Scientist: The target is a Neisseria GntR family transcriptional regulator, possibly just one domain: MKEFPDLEKRLIMLEVAVQDLEDRSLADSFVLSWLLQRITRQEPTSIEQVRSFLQAQAKTFEPDSVQREHLESLLELVESAQELA
The starting nanobody, numbered sequentially, is: QVQLQESGGGLVQPGGSLRLSCAASGRTLRFLEMSWFRQAPGKEREFVAVAYWFSDSTFYADSVQGRFTVSRDDAKNTVYLQMNSLKPEDTAVYYCAILAVGTSRRVRTYWGQGTQVTVSS

Predicted complex (target, then binder):
Amino acid sequence: MKEFPDLEKRLIMLEVAVQDLEDRSLADSFVLSWLLQRITRQEPTSIEQVRSFLQAQAKTFEPDSVQREHLESLLELVESAQELA
Amino acid sequence: QVQLQESGGGLVQPGGSLRLSCAASGRTLRFLEMSWFRQAPGKEREFVAVAYWFSDSTFYADSVQGRFTVSRDDAKNTVYLQMNSLKPEDTAVYYCAILAVGTSRRVRTYWGQGTQVTVSS
Repeated sequence: MKEFPDLEKRLIMLEVAVQDLEDRSLADSFVLSWLLQRITRQEPTSIEQVRSFLQAQAKTFEPDSVQREHLESLLELVESAQELA
Repeated sequence: QVQLQESGGGLVQPGGSLRLSCAASGRTLRFLEMSWFRQAPGKEREFVAVAYWFSDSTFYADSVQGRFTVSRDDAKNTVYLQMNSLKPEDTAVYYCAILAVGTSRRVRTYWGQGTQVTVSS
């Protein structure tokens, strides 16, 4: 039976690792949103350059790739920061 | 699906106080910040206050510094705006906004529908 303690231990270790990565991602989003809001308030032309850069980078990846989806989600973060600035 | 409900607006005399509430529902969100904005008729929406979820930090617009206090109740996913020493210039529709991460792992801003605050003698 290969579903005994080794498999359960590995599942628990993976769940911990995923939670750790999610917590780090949340902290990164917090800092990024804060910085983007400050840029929007203090240097509004720079925030448009950030948007253009992200759009251009996203287009270099295939439409269904993880990289493209993540860059597009960063565009949403920029838009949220502009709304909150 | 996030729903925001503002409450606590109304009519008050100059120098009076009001407490606004903004309650978020639609579980499974990890909040980054909750903010208050206001918009007077014929004017652009302006920032009032923010409470950061990741820390206990708050920040206020200069026009309300020292008179308004933002606070939160994590158990209820609710943010409050205590408004003291109200002035006619504070008359506006007050909106809450939440920056949050949902199940799609995307960061989005959600807006409430607004609550009217009127300060008149």
How does it sit?

Colleague: Every structure and outcome here is computed, with no experiment behind it. The nanobody lies against target helices. Its L32, Y52 and F54 gather around target F30, while its CDR3 arginines pair with target E22 and E76. Its framework reaches target E83 and L84.

Scientist: What do E33N, R105N and R106A do?

Colleague: They are predicted to weaken binding sharply. Binder E33 hydrogen-bonds to target Q37, and the arginines form salt bridges with target E22 and E76. Losing those charge pairs may matter, but the variant has no reliable placement to inspect.

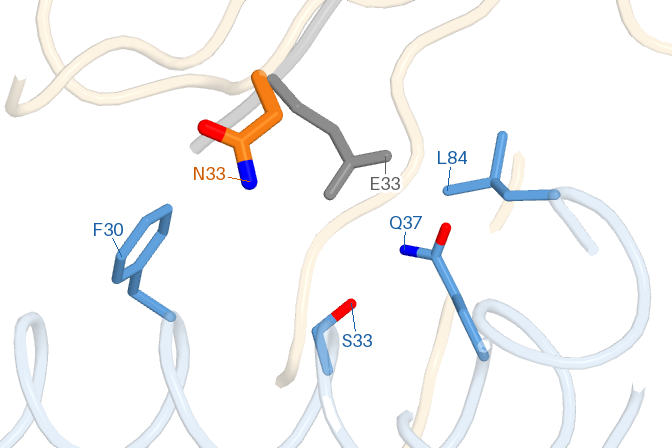
E33N overlaid on the earlier pose near target F30, S33, Q37 and L84, with the old side chain gray, the new orange and target residues blue. Each close-up shows one of several predicted models, with close polar atoms joined by dashes; the description keeps to bonds found in a majority of the models.

Scientist: And L32G, Y52R and T109I?

Colleague: The modelled interaction gets much weaker. Binder L32 and Y52 lie against target F30, and T109 hydrogen-bonds to target S80. The edits remove a leucine side chain, a ring and a hydroxyl, leaving the pose uncertain.

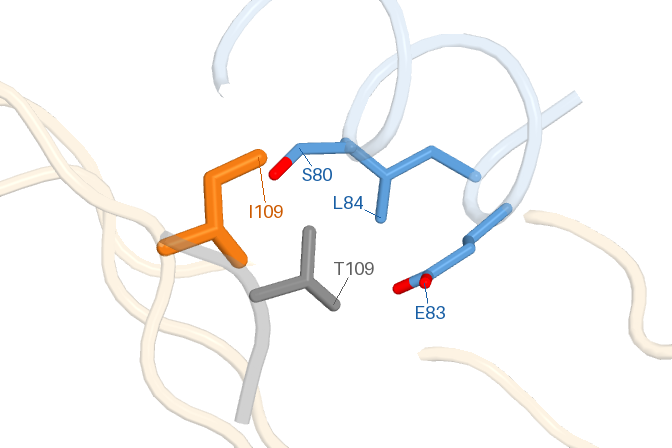
T109I beside target S80, E83 and L84.

Scientist: Next come L29G, W53I and V107F.

Colleague: These are predicted to strengthen binding, and become the working design. Binder V107 touches target L77, whereas F107 spreads across S29, S73, E76 and L77 and makes a backbone hydrogen bond to E76. The ring plausibly fills more space between the helices, though it isn't isolated. Neither other position makes steady contact, and binder R30 loses its salt bridge to target D23.

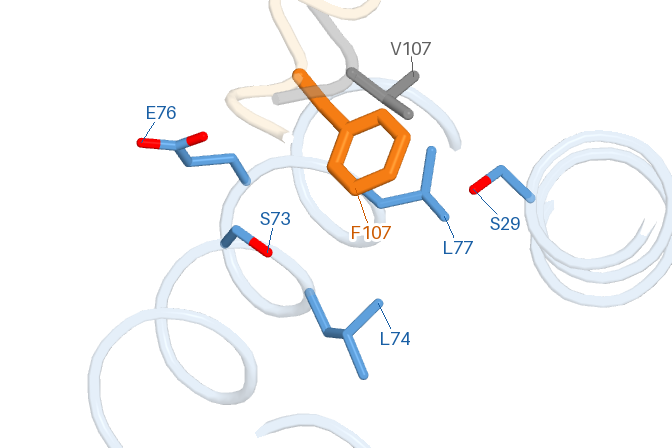
V107F among target S29, S73, E76 and L77.

Scientist: How about R30A with A97E?

Colleague: That is predicted to be very harmful, with no dependable pose. Binder R30 rests on target L26, and A97 grazes target L84. Glutamate may be awkward beside that hydrocarbon.

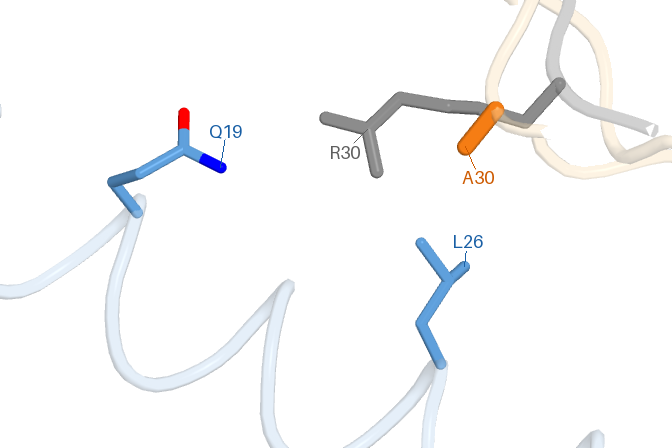
R30A near target Q19 and L26.

Scientist: What of R105H, F107L and T109H, all in CDR3?

Colleague: They are predicted to diminish binding greatly. Binder R105 hydrogen-bonds to target E22, S25 and S73, and T109 to S80. Histidines may not reproduce that geometry, and the F107 ring goes too. The new contacts are unclear.

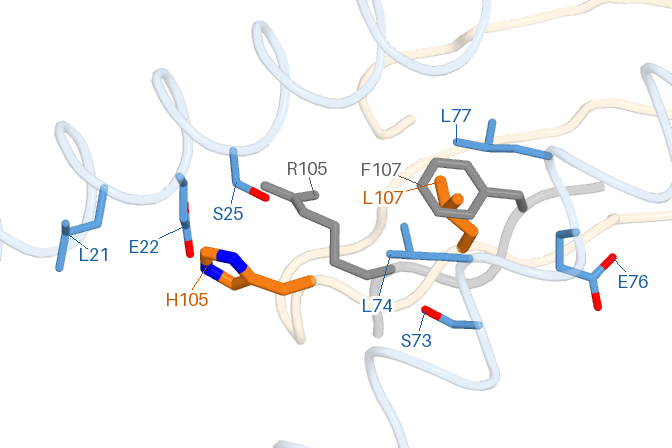
F107L and R105H near target E22, S25, S73 and L77.

Scientist: Suppose we take R106N, F107T and T109N.

Colleague: Again the modelled interaction gets far weaker, and placement is doubtful. Small, neutral, polar residues probably replace neither the binder's R106 salt bridge to target E76 nor its ring against target L77.

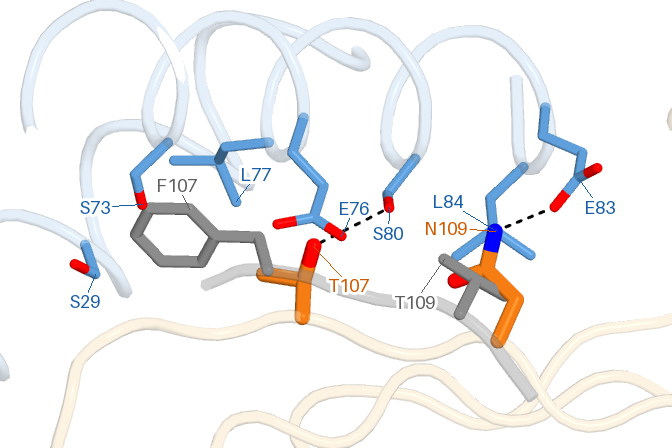
F107T and T109N along target E76, L77, S80 and L84.

Scientist: And Y52L, A97R and R108Y?

Colleague: These are predicted to be strongly harmful, without a settled pose. Binder Y52 gives up its ring beside target F30. Binder A97 and R108 only brush target L84 and S80, although arginine may be too bulky at 97.

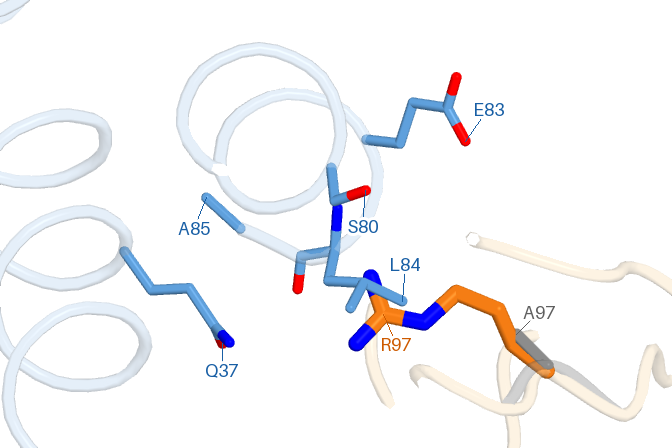
A97R overlaid on the earlier pose near target Q37, E83 and L84.

Scientist: What happens with E33L, A97Y and F107L?

Colleague: They are predicted to weaken binding substantially. Leucine cannot make binder E33's side-chain hydrogen bond to target Q37, position 97 grows again, and 107 shrinks. With the pose unresolved, any could be responsible.

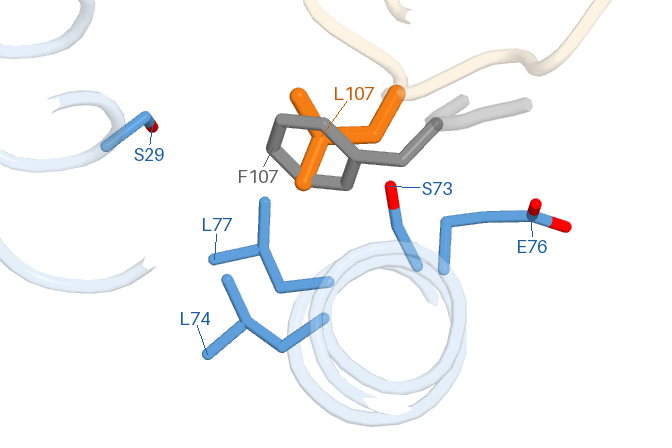
F107L facing target S29, S73, E76 and L77.

Scientist: Then L32Y and F54I?

Colleague: The modelled interaction gets considerably weaker. Binder L32 meets target L26 and S29, and F54 covers L26, A27 and F30. No trustworthy pose emerges, but this largely nonpolar patch may depend on shape.

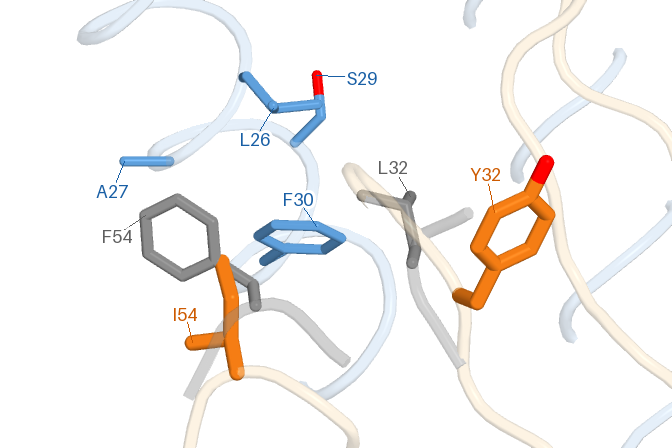
L32Y and F54I around target L26, A27, S29 and F30.

Scientist: How do Y52F, L99D and T109I fare?

Colleague: They are predicted to diminish binding markedly, and the variant docks ambiguously. Binder L99 nestles against target L77 and L84, where aspartate could be costly to bury. Positions 52 and 109 also lose their hydroxyls.

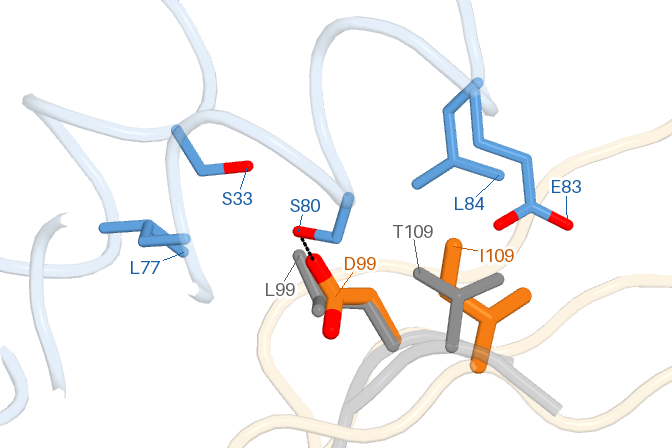
L99D and T109I near target L77, S80 and L84.

Scientist: What about S35L and S104Y?

Colleague: That pair is predicted to be very harmful. The binder serines just skim target L84 and E69, respectively, so lost contacts explain little. Crowding is possible, but the pose is too uncertain to tell.

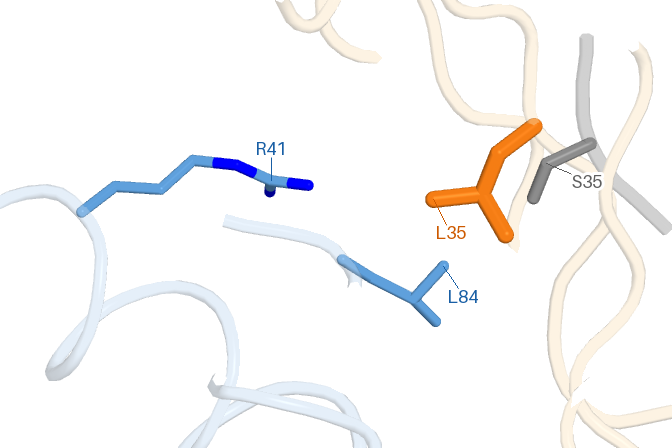
S35L near target R41 and L84.

Scientist: And R30T with E33N?

Colleague: The modelled interaction gets stronger, and both edits join the working design. Binder T30 keeps contact with target L26, and N33 keeps the hydrogen bond to Q37. Binder Y52 trades target F30 for W34 and gains hydrogen bonds to Q37 and R41, which may explain the gain. So E33N, earlier part of a losing variant, can fit in other company.

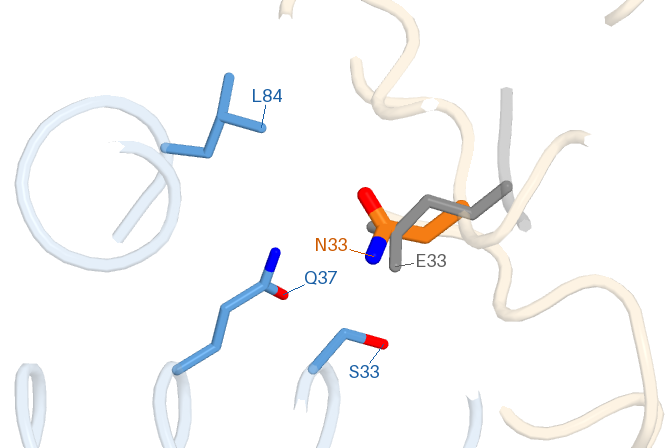
E33N beside target S33, Q37 and L84.

Scientist: What follows from S57D, G102T and T109V?

Colleague: They are predicted to boost binding, and all are carried forward. Binder S57 hardly reaches target W34, while D57 hydrogen-bonds to it, as suits a carboxylate meeting an indole NH. Valine, shaped like threonine, keeps position 109 on target E83 and L84 and adds packing on S80. Binder position 102 still has no steady partner. No edit earns the credit alone.

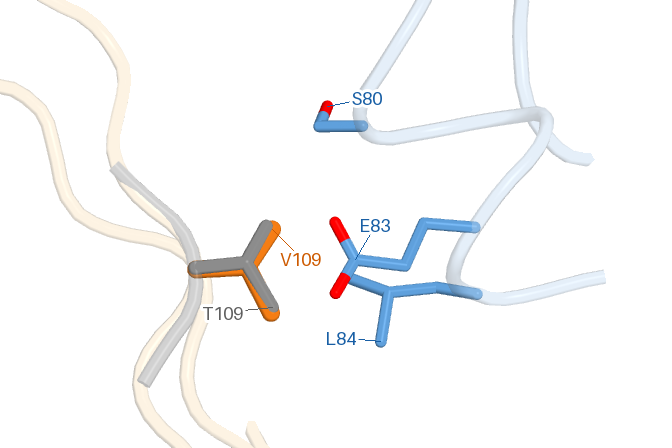
T109V against target S80, E83 and L84.

Scientist: Now L99Y and R106K?

Colleague: These are predicted to weaken binding severely, with no clear placement. Binder L99 now lightly touches target S33, Q37, L77, S80 and L84, so tyrosine might not fit. Lysine keeps R106's charge but may pair differently with target E76.

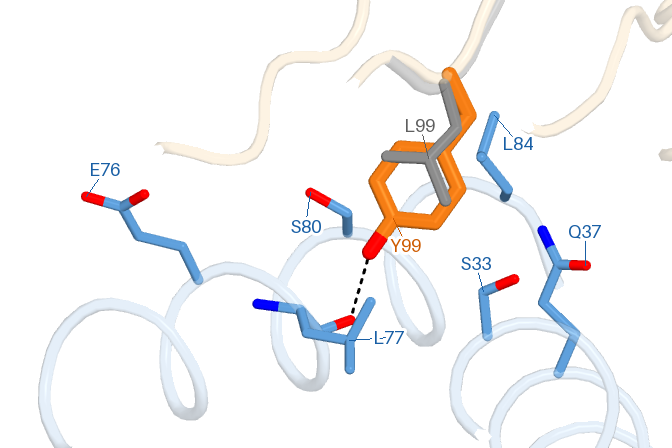
L99Y amid target S33, Q37, L77, S80 and L84.

Scientist: And L32V, V50Y and F107W?

Colleague: The modelled interaction gets much weaker. Binder W107 adds target S33 and a hydrogen bond to S73, and Y50 settles onto R41. But binder V32 loses target S29, and Y52 loses its hydrogen bonds to Q37 and R41. Perhaps Y50 disturbs that network; added contacts need not mean a better fit.

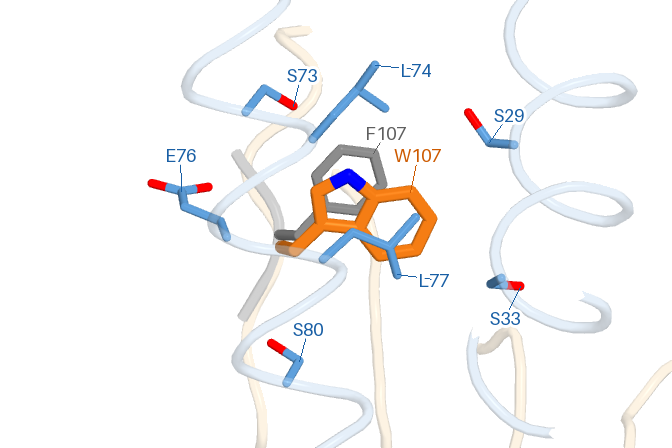
F107W among target S29, S33, S73, E76 and L77.

Scientist: What do F107L and R108H give?

Colleague: They are predicted to diminish binding greatly. Binder L107 holds target E76 and L77 but no longer reaches S29 or S73. Binder R108 forms a salt bridge with E76, whereas H108 finds no stable contact. Both losses plausibly contribute.

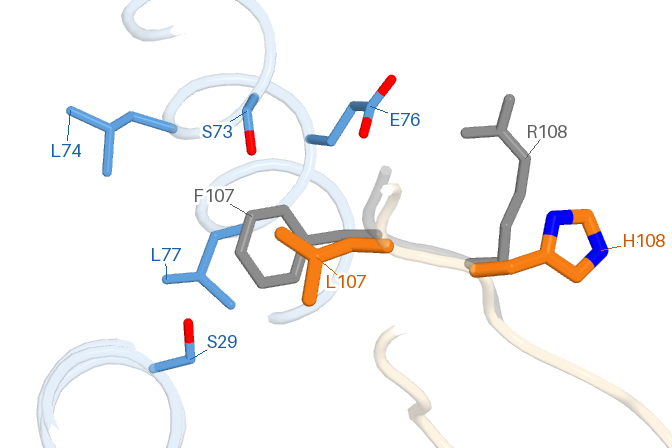
F107L near target S29, S73, E76 and L77.

Scientist: And F31Y, I53D and L99D?

Colleague: They are predicted to be harmful. Binder D99 hydrogen-bonds to target S33 and leans on L84, while binder N33 switches from target Q37 to S33, and Y52 loses its Q37 hydrogen bond. Binder Y31 still grazes target F30, and D53 stays against it. Charge beside nonpolar surfaces and the rearranged bonds may both cost something.

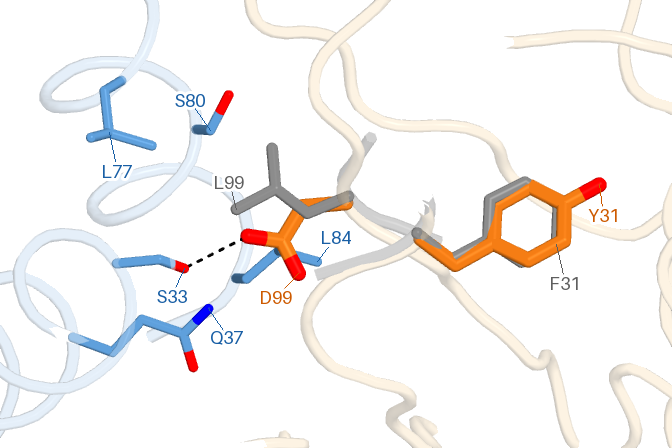
L99D and F31Y, with target S33, Q37, L77, S80 and L84.

Scientist: Which design is best overall?

Colleague: The one carrying L29G, R30T, E33N, W53I, S57D, G102T, V107F and T109V. It is predicted to bind far more strongly than the start, with moderate confidence in its interface: QVQLQESGGGLVQPGGSLRLSCAASGRTGTFLNMSWFRQAPGKEREFVAVAYIFSDDTFYADSVQGRFTVSRDDAKNTVYLQMNSLKPEDTAVYYCAILAVTTSRRFRVYWGQGTQVTVSS

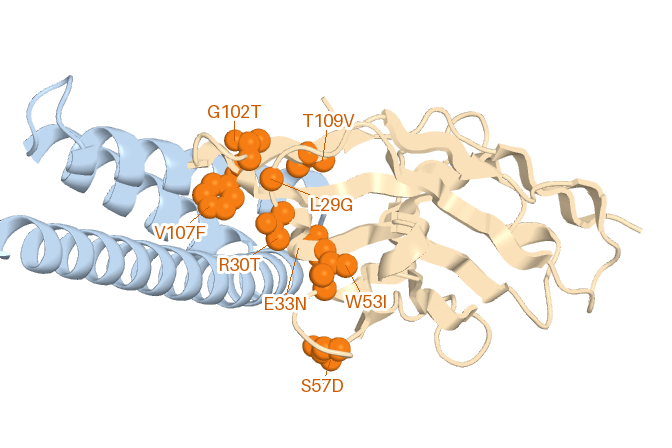
The final complex, with the target pale blue, the binder pale orange and changed side chains as orange spheres.

Scientist: So what does this target want?

Colleague: The predictions favor phenylalanine at binder 107, spanning target S29, S73, E76 and L77, flanked by R106 and R108 pairing with E76. Binder V109 and W111 cover target E83 and L84, and nonpolar L32, I53 and F54 surround target F30. Hydrogen-bonding side chains suit the rest: binder N33 and Y52 for target Q37, Y52 for R41, and D57 for W34.

They disfavor enlarging binder A97, putting aspartate or tyrosine at 99, replacing F107 or its flanking arginines, and disturbing Y52's hydrogen bonds. Since edits always come in groups, each single-position preference remains an inference.